# Editing a minibinder against ribosomal protein bS6m

The target is small ribosomal subunit protein bS6m from Pezizomycotina.

Target sequence: MLYELIAVVRPGNVTDVKEIAKTVGSTILRNGGVIRGLANWGVFSLPKPVSVRQMKHHHGHYFVVRYDASAKLHNEVRDFMRLEPRMIRAAHVKLGDGKLETLSRFGAPNWRAEGGEA

Starting binder sequence: DDDDEGERRFARYWKLFVRWRLRLEAALARDRSEEVAERETERFRRYVERNGLPAFLTIMFARVARELLQ

Modelled complex:
Amino acid sequence: MLYELIAVVRPGNVTDVKEIAKTVGSTILRNGGVIRGLANWGVFSLPKPVSVRQMKHHHGHYFVVRYDASAKLHNEVRDFMRLEPRMIRAAHVKLGDGKLETLSRFGAPNWRAEGGEA
Amino acid sequence: DDDDEGERRFARYWKLFVRWRLRLEAALARDRSEEVAERETERFRRYVERNGLPAFLTIMFARVARELLQ
């Protein structure tokens, strides 16, 4: 199954981003996953400030990993990101079976996420 | 608590961003041109404005579009 991780790391030290990205990438590859892309987007604002370890962050260092994995491997990636203390935020997006047709089925972008579960 | 709500909201923003980025990628795969990139970026900008989403998303989207063109 095709997944995408959008990770937001505390800014100020690019080594943090490199180490985290390397660990995530190694975890994926060791467990039979395939990395389709890794992108370093750099430092951007957060939608809302986030407080982590007594520090309020208005910006974070974004990187993105697109990868194929089993559901089990995907959960391992989620667990790693949850436990990583240098992480401000992470989002995990299931892209489907990796076909372009499937990727376009996510529907109208602006309306859905909170209505059903809030 | 509030962190859980904030995390779900963050994830929602990025699910939306990823969906739009995938549409951009598909469009550029068919026609790798500045015109297509500008069109898709403008469509996303309007979406961000209509829905009161953070404006930096548009800035980030434009950068991604530029990088995909090389």

Nothing here was measured: all structures and effects on binding are computed predictions.

## Trial 1: I59P/R63K/E67Q

On the binder's third helix, Ile59 grazes target Phe44, Arg63 lies against that ring and hydrogen-bonds to the backbone of target Trp41, and Glu67 has no lasting partner. Is I59P/R63K/E67Q predicted to help binding, hinder it, or neither?

Result: A large predicted help, and this variant becomes the parent. Gln67 gains a hydrogen bond to the backbone of target Asn40, Lys63 keeps arginine's contacts while also leaning on Trp41, and Pro59 still grazes Phe44. The added bond may secure the helix along this target strand, though no edit can be credited alone.

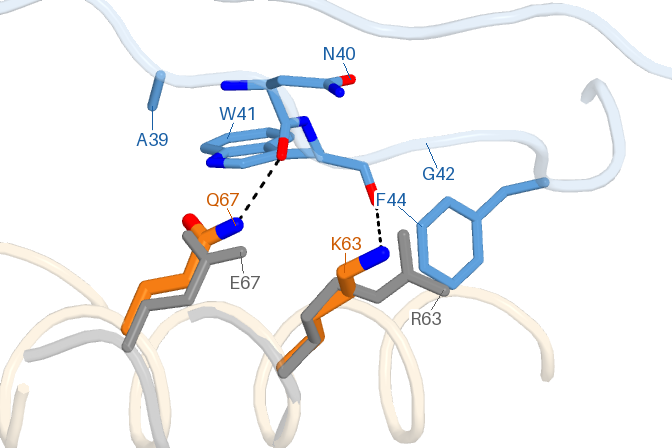
R63K and E67Q near target Asn40, Trp41 and Phe44, with old side chains gray, new ones orange and target residues blue. In every panel, a dashed line is a polar contact in that particular model; the discussion ignores those that don't recur across predictions.

## Trial 2: M60V

Binder Met60, on the third helix, nestles against target Trp41, Phe44 and Tyr62. Does M60V compromise predicted binding relative to the parent?

Result: Yes, predicted binding suffers, and the parent stays. Val60 touches Trp41 and Phe44 but loses Tyr62. Valine is probably too short to span this aromatic cluster.

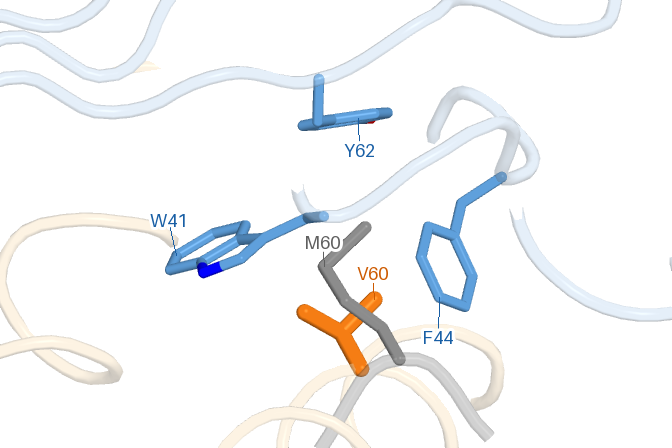
M60V beside target Trp41, Phe44 and Tyr62.

## Trial 3: E7P/A26T

On the binder's first helix, Glu7 rests against target Arg89 and forms a salt bridge with it, while Ala26 makes no regular contact. How does modelled binding shift, if at all, with E7P/A26T?

Result: It shifts far downward in the model, and neither edit is kept. Pro7 meets Arg89 without the salt bridge, Thr26 brushes target Thr102, and the binder moves. Lost charge pairing and proline's tendency to disturb helices are plausible causes, but the edits are not separated.

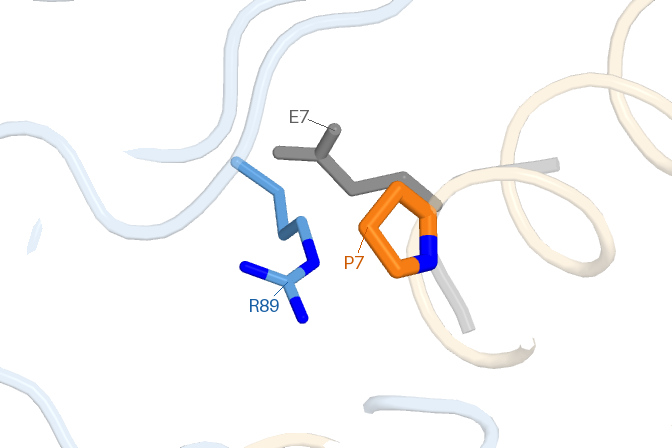
E7P beside target Arg89.

## Trial 4: L68V

Binder Leu68, near the end of the third helix, has no persistent contact with the target. Is the L68V variant expected to hold on as well as the parent?

Result: Yes, about as well by prediction, so the parent stays. Val68 also remains off the interface, which probably explains the tolerance.

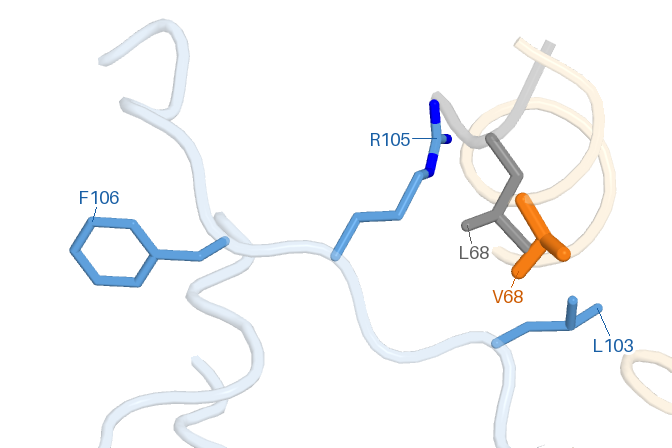
L68V with target Leu103, Arg105 and Phe106.

## Trial 5: W14L

Binder Trp14, on the first helix, presses against target Ile6, Tyr62 and Ala91. Can you tell whether W14L compromises predicted binding?

Result: It doesn't; predicted binding strengthens greatly, and W14L joins the parent. Leu14 keeps Ile6 and Ala91. Binder Phe10 and Phe56 now reach target Tyr62, although Phe56 leaves target Phe44. Tryptophan may be too bulky here, with a smaller hydrophobic residue letting its neighbors settle onto the sheet.

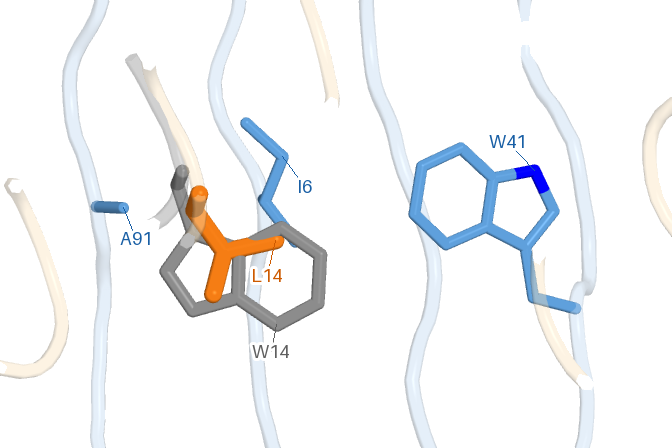
W14L among target Ile6, Trp41 and Ala91.

## Trial 6: E7I/E40I

Binder Glu7 leans on target Arg89, while Glu40, on the binder's second helix, lies outside the interface. What is your verdict on E7I/E40I for predicted binding: a help, a hindrance, or neither?

Result: A large predicted hindrance, so both edits are dropped. Ile7 touches target Arg89 and Ala91, but the binder repositions, separating its Phe10 from target Ala90 and its Lys15 from target Val93. An acid may suit the surroundings of Arg89 better, though E40I could also contribute indirectly.

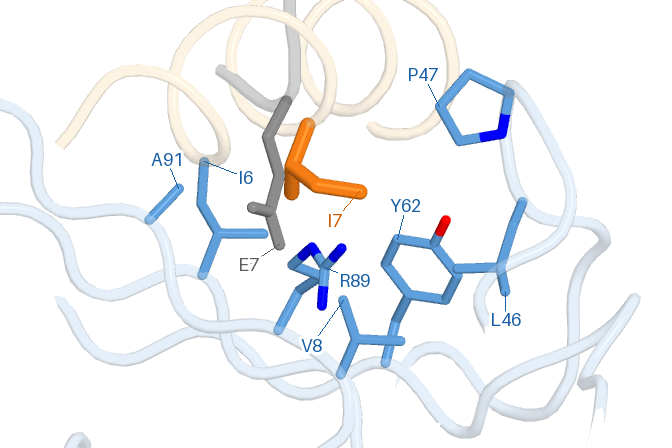
E7I with target Arg89, Ala91 and nearby residues.

## Trial 7: F56L

Binder Phe56, early in the third helix, contacts target Ser45, Leu46, Pro47 and Tyr62. Does F56L compromise computed binding relative to the parent?

Result: Yes, computed binding falls sharply, and the parent stands. Leu56 retains only Leu46 and Pro47. The broad ring seems to bridge the target's loop and sheet in a way leucine cannot.

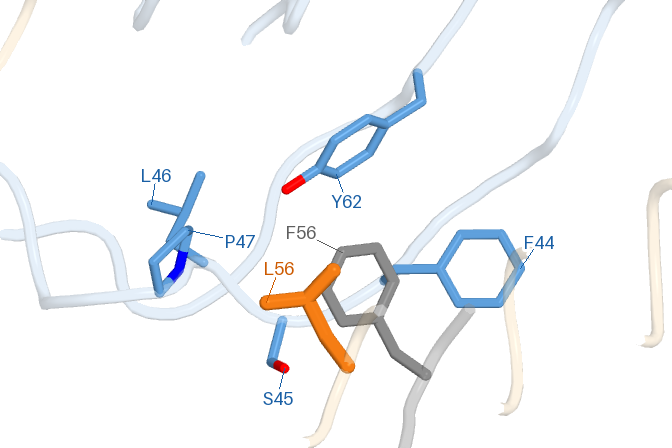
F56L beside target Phe44, Ser45, Leu46, Pro47 and Tyr62.

## Trial 8: F17Y/R21I/R23W

On the first helix, binder Phe17 and Arg21 rest on target Trp41. Arg21 also forms a salt bridge with target Glu4, close to the like charge of target Arg66. Binder Arg23 has no regular partner. Which way, if any, does F17Y/R21I/R23W move predicted binding?

Result: Predicted binding moves far downward, and the edits are discarded. The binder cannot be placed reliably, so its new contacts are unknown. Losing the Glu4 salt bridge is one possible cause, inseparable here from the two aromatic edits.

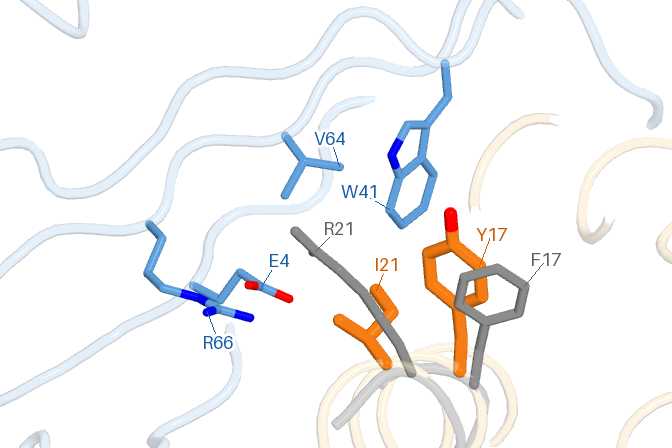
F17Y and R21I overlaid on the parent's pose, with target Glu4, Trp41 and Arg66.

## Trial 9: K15Q/R23F/F56E

Binder Lys15 lies against target Val93, binder Arg23 is off the interface, and binder Phe56 covers target Ser45 through Pro47 and Tyr62. Is the K15Q/R23F/F56E variant predicted to hold on as well as the parent?

Result: No, its predicted hold is far weaker, and the parent stays. No trustworthy bound arrangement emerges. Putting a charge on Phe56's largely nonpolar patch is a likely cost, given that even leucine fares poorly there, but the other edits may add to it.

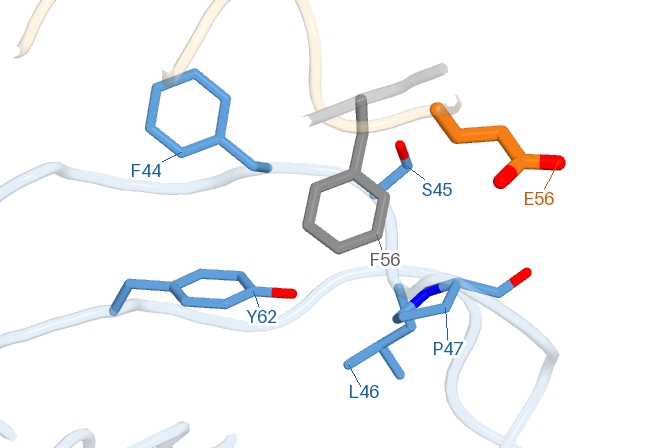
F56E with target Phe44, Ser45, Leu46, Pro47 and Tyr62.

## Trial 10: L14F

Binder Leu14 sits against target Ile6 and Ala91. Would you say L14F compromises predicted binding?

Result: No, predicted binding is essentially intact, and the parent keeps leucine. Phe14 touches target Ile6, Trp41 and Tyr62 but not Ala91. Binder Val18 gains target Ile6, while binder Phe56 trades target Tyr62 for Phe44. These exchanges appear to cancel out.

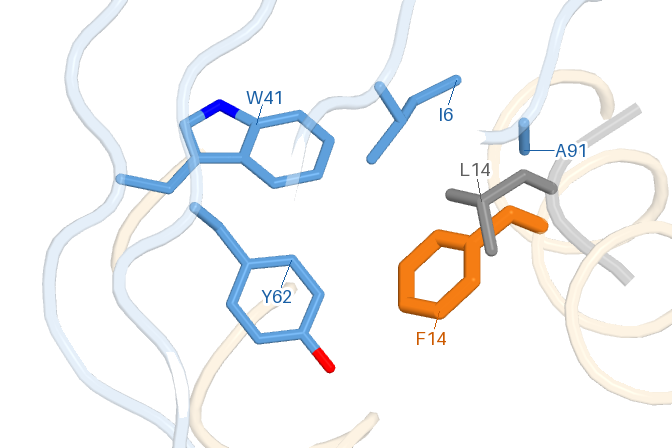
L14F among target Ile6, Trp41, Tyr62 and Ala91.

## Trial 11: E25D/E40L

Binder Glu25, on the first helix, forms a salt bridge with target Arg66; binder Glu40 has no target partner. Does E25D/E40L help modelled binding, hinder it, or neither?

Result: It hinders modelled binding greatly and is set aside. Asp25 keeps the bridge and touches target Ser104, while Leu40 stays off the interface. The binder sits differently: its Asp3 loses a salt bridge to target Arg89 and its Phe10 leaves target Ala90, although its Arg9 escapes the like charge of target Lys48. The shorter acid may pull the helix out of place, but E40L cannot be excluded.

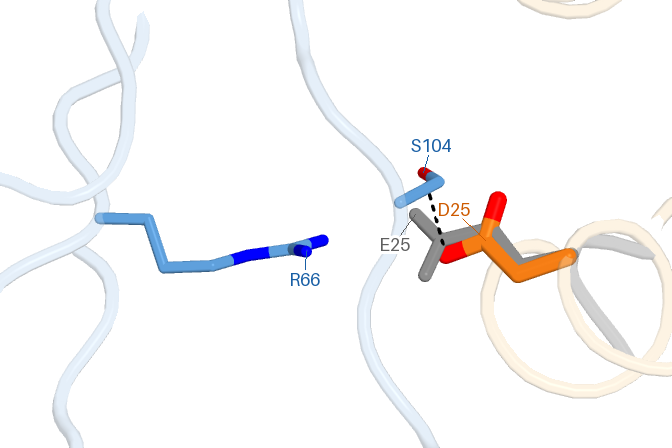
E25D beside target Arg66 and Ser104.

## Trial 12: L14F/V64F

Binder Leu14 contacts target Ile6 and Ala91, and Val64, on the binder's third helix, contacts target Trp41. Does L14F/V64F compromise predicted binding relative to the parent?

Result: Yes, the predicted loss is large, and neither edit is kept. Phe14 touches target Ile6 and Tyr62, Phe64 still meets Trp41, and binder Phe56 loses Tyr62. Since L14F alone is neutral, the cost points to V64F, by itself or in combination. A ring there probably crowds Trp41.

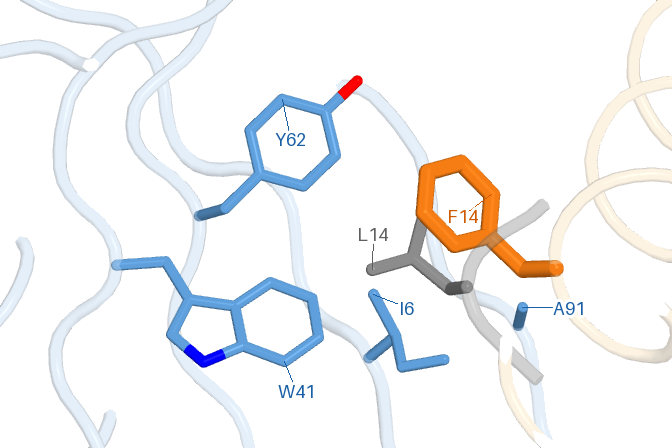
L14F in the double variant, with target Ile6, Trp41, Tyr62 and Ala91.

## Trial 13: D3T/R23N

Binder Asp3, early in the first helix, forms a salt bridge with target Arg89, whereas binder Arg23 makes no lasting contact. How does computed binding shift, if at all, with D3T/R23N?

Result: Computed binding shifts downward, and the parent stays. Thr3 only skims Arg89, and Asn23 finds no partner. The missing charge pair is the simplest explanation, though asparagine is also a poorer helix former than arginine.

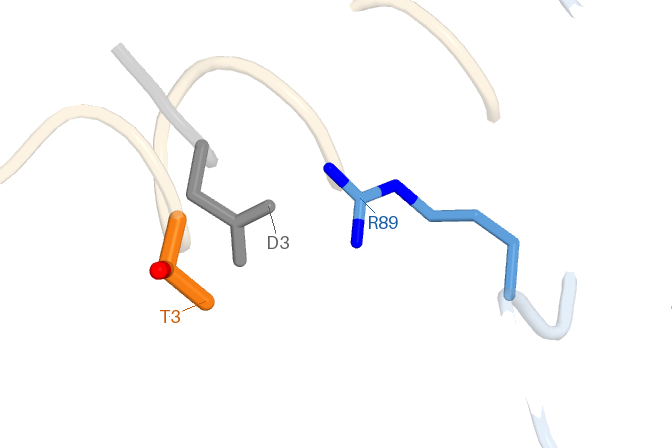
D3T beside target Arg89.

## Trial 14: D3L/R43K/R46K

Binder Asp3 pairs with target Arg89, while Arg43 and Arg46, on the binder's second helix, lie outside the interface. Is the D3L/R43K/R46K variant expected to grip the target as well as the parent?

Result: No, its expected grip is weaker, and it is dropped. None of the new residues engages the target. Both lysine edits preserve charge, so suspicion again falls on the lost Asp3 salt bridge, although no trial isolates it.

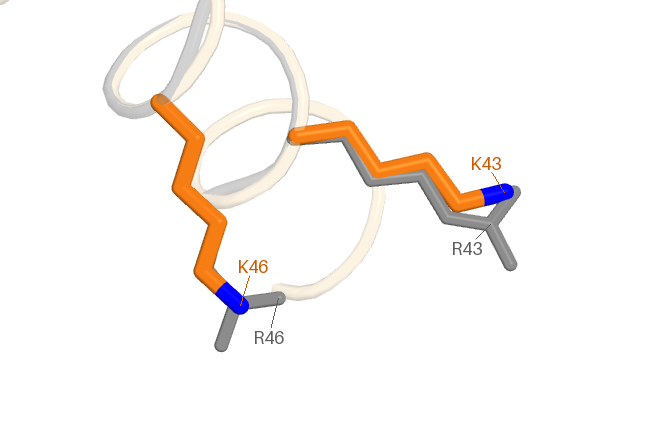
R43K and R46K on the binder, with no target residue near enough to draw.

## Trial 15: M60Q

Binder Met60 spans target Trp41, Phe44 and Tyr62. Can you tell whether M60Q compromises modelled binding?

Result: Yes, modelled binding is severely compromised, and methionine stays. Gln60 keeps only Trp41. As the binder moves, its Val18 gains target Glu4, but its Arg21, Phe56 and Lys63 lose their packing against target Trp41, Ser45 and Phe44, respectively. Glutamine has roughly methionine's length, so together with M60V this suggests a need for both reach and nonpolar character.

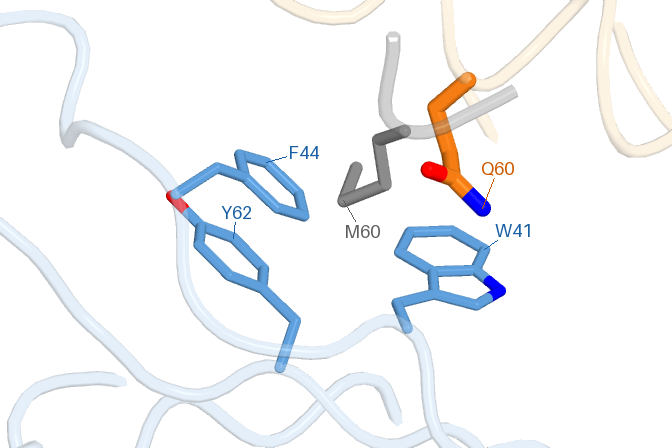
M60Q beside target Trp41, Phe44 and Tyr62.

## Trial 16: L14M/R21K

Binder Leu14 touches target Ile6 and Ala91. Binder Arg21 pairs with target Glu4 and rests on target Trp41, near the positive target Arg66. Is L14M/R21K a help, a hindrance, or neither for predicted binding?

Result: A predicted help, and both edits enter the parent. Met14 adds target Tyr62 to leucine's contacts, Lys21 keeps arginine's neighbors, and binder Val18 gains target Glu4 and Ile6. Flexible methionine may fill the space more snugly, or lysine may fit better beside Glu4; their contributions are not separated.

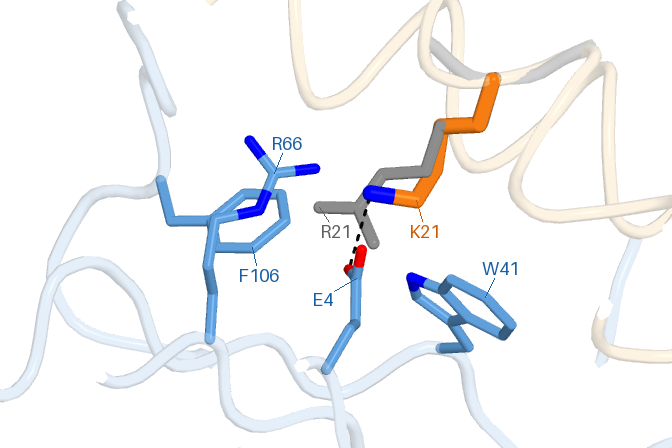
R21K with target Glu4, Trp41, Arg66 and Phe106.

## Trial 17: K63R

Binder Lys63 hydrogen-bonds to the backbone of target Trp41 and lies along target Phe44. Does K63R compromise predicted binding relative to the parent?

Result: No, it roughly matches the parent's predicted binding, and lysine stays. Arg63 makes the same contacts despite a change in the binder's placement. Either long, basic side chain seems adequate, suggesting that the gain in Trial 1 owes more to I59P or E67Q.

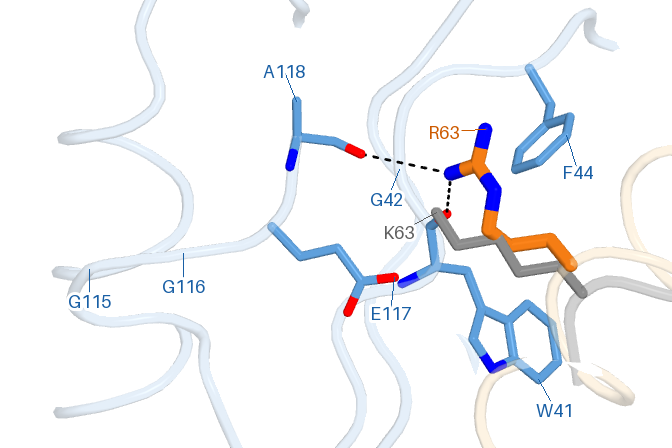
K63R near target Trp41, Gly42 and Phe44.

## Trial 18: E7P/K21Y/F56Y

Binder Glu7 now only brushes target Arg89 and Ala90. Binder Lys21 engages target Glu4 and Trp41, and binder Phe56 covers target Ser45 through Pro47 and Tyr62. Where, if anywhere, does E7P/K21Y/F56Y shift predicted binding?

Result: Predicted binding shifts far downward, and the parent stands. Tyr56 adds target Phe44 and a hydrogen bond to Tyr62, and Pro7 leans on Arg89. However, Tyr21 exchanges its partners for target Phe106, the binder is displaced, and its Asp3 no longer pairs with Arg89. The lost salt bridges may outweigh the gains; the effect of F56Y alone is unknown.

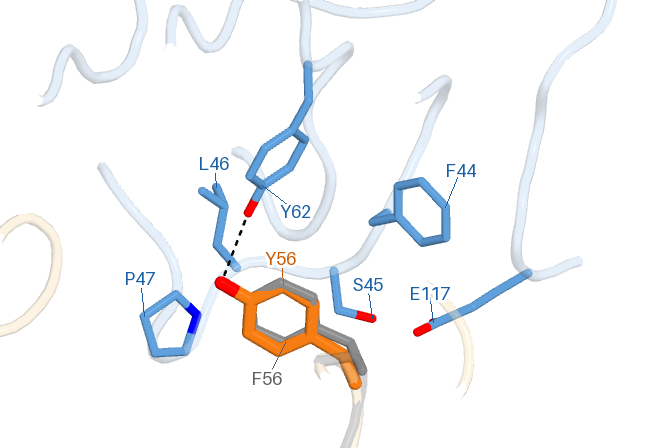
F56Y with target Phe44, Ser45, Leu46, Pro47 and Tyr62.

## Trial 19: V18K

Binder Val18, on the first helix, tucks against target Glu4, Ile6 and Val93. Is the V18K variant predicted to hold on as well as the parent?

Result: No, its predicted hold is much weaker, and valine stays. Lys18 touches target Leu95 instead, the binder changes position, and its Lys15 loses Val93. A long, charged side chain apparently fits this compact, largely nonpolar spot poorly, even with Glu4 nearby.

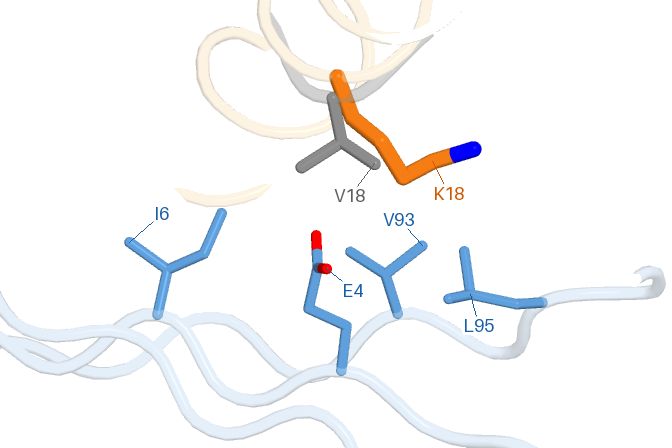
V18K among target Glu4, Ile6, Val93 and Leu95.

## The best design and what the target favors

The best design is the Trial 16 variant, which carries W14M/R21K/I59P/R63K/E67Q relative to the start. It is predicted to bind far better than the starting binder, and its interface is modelled with confidence.

Final binder sequence: DDDDEGERRFARYMKLFVRWKLRLEAALARDRSEEVAERETERFRRYVERNGLPAFLTPMFAKVARQLLQ

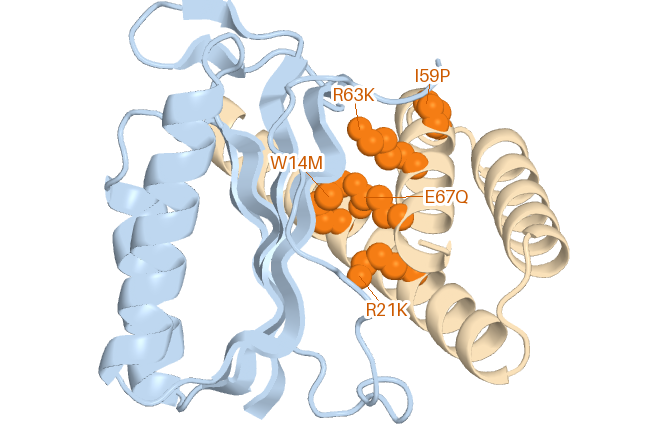
The whole final complex, with the target pale blue, the binder pale orange and side chains that differ from the start as orange spheres.

The predictions favor a binder whose first and third helices lay well-fitted hydrophobic side chains across the target's sheet. Binder position 14 does better with leucine, phenylalanine or methionine than with tryptophan. Position 56 favors an aromatic ring between target Pro47 and Tyr62, and position 60 a long, nonpolar chain across target Trp41, Phe44 and Tyr62. Compact valines suit binder positions 18 and 64. Binder Phe10, Tyr13 and Phe17 complete this surface, although none is tested alone.

Around that core, the favored designs pair binder Asp3 with target Arg89, a basic residue at binder position 21 with target Glu4, and binder Glu25 with target Arg66. Lysine or arginine at binder position 63 and glutamine at 67 hydrogen-bond to the target backbone at Trp41 and Asn40. Support for these polar contacts comes mostly from combined edits, so it is less certain.

The predictions argue against leucine at binder position 56, a short or polar residue at 60, lysine at 18 and, probably, a bulky ring at 64. More tentatively, they discourage replacing binder Glu7 or giving up the salt bridges that flank the hydrophobic core.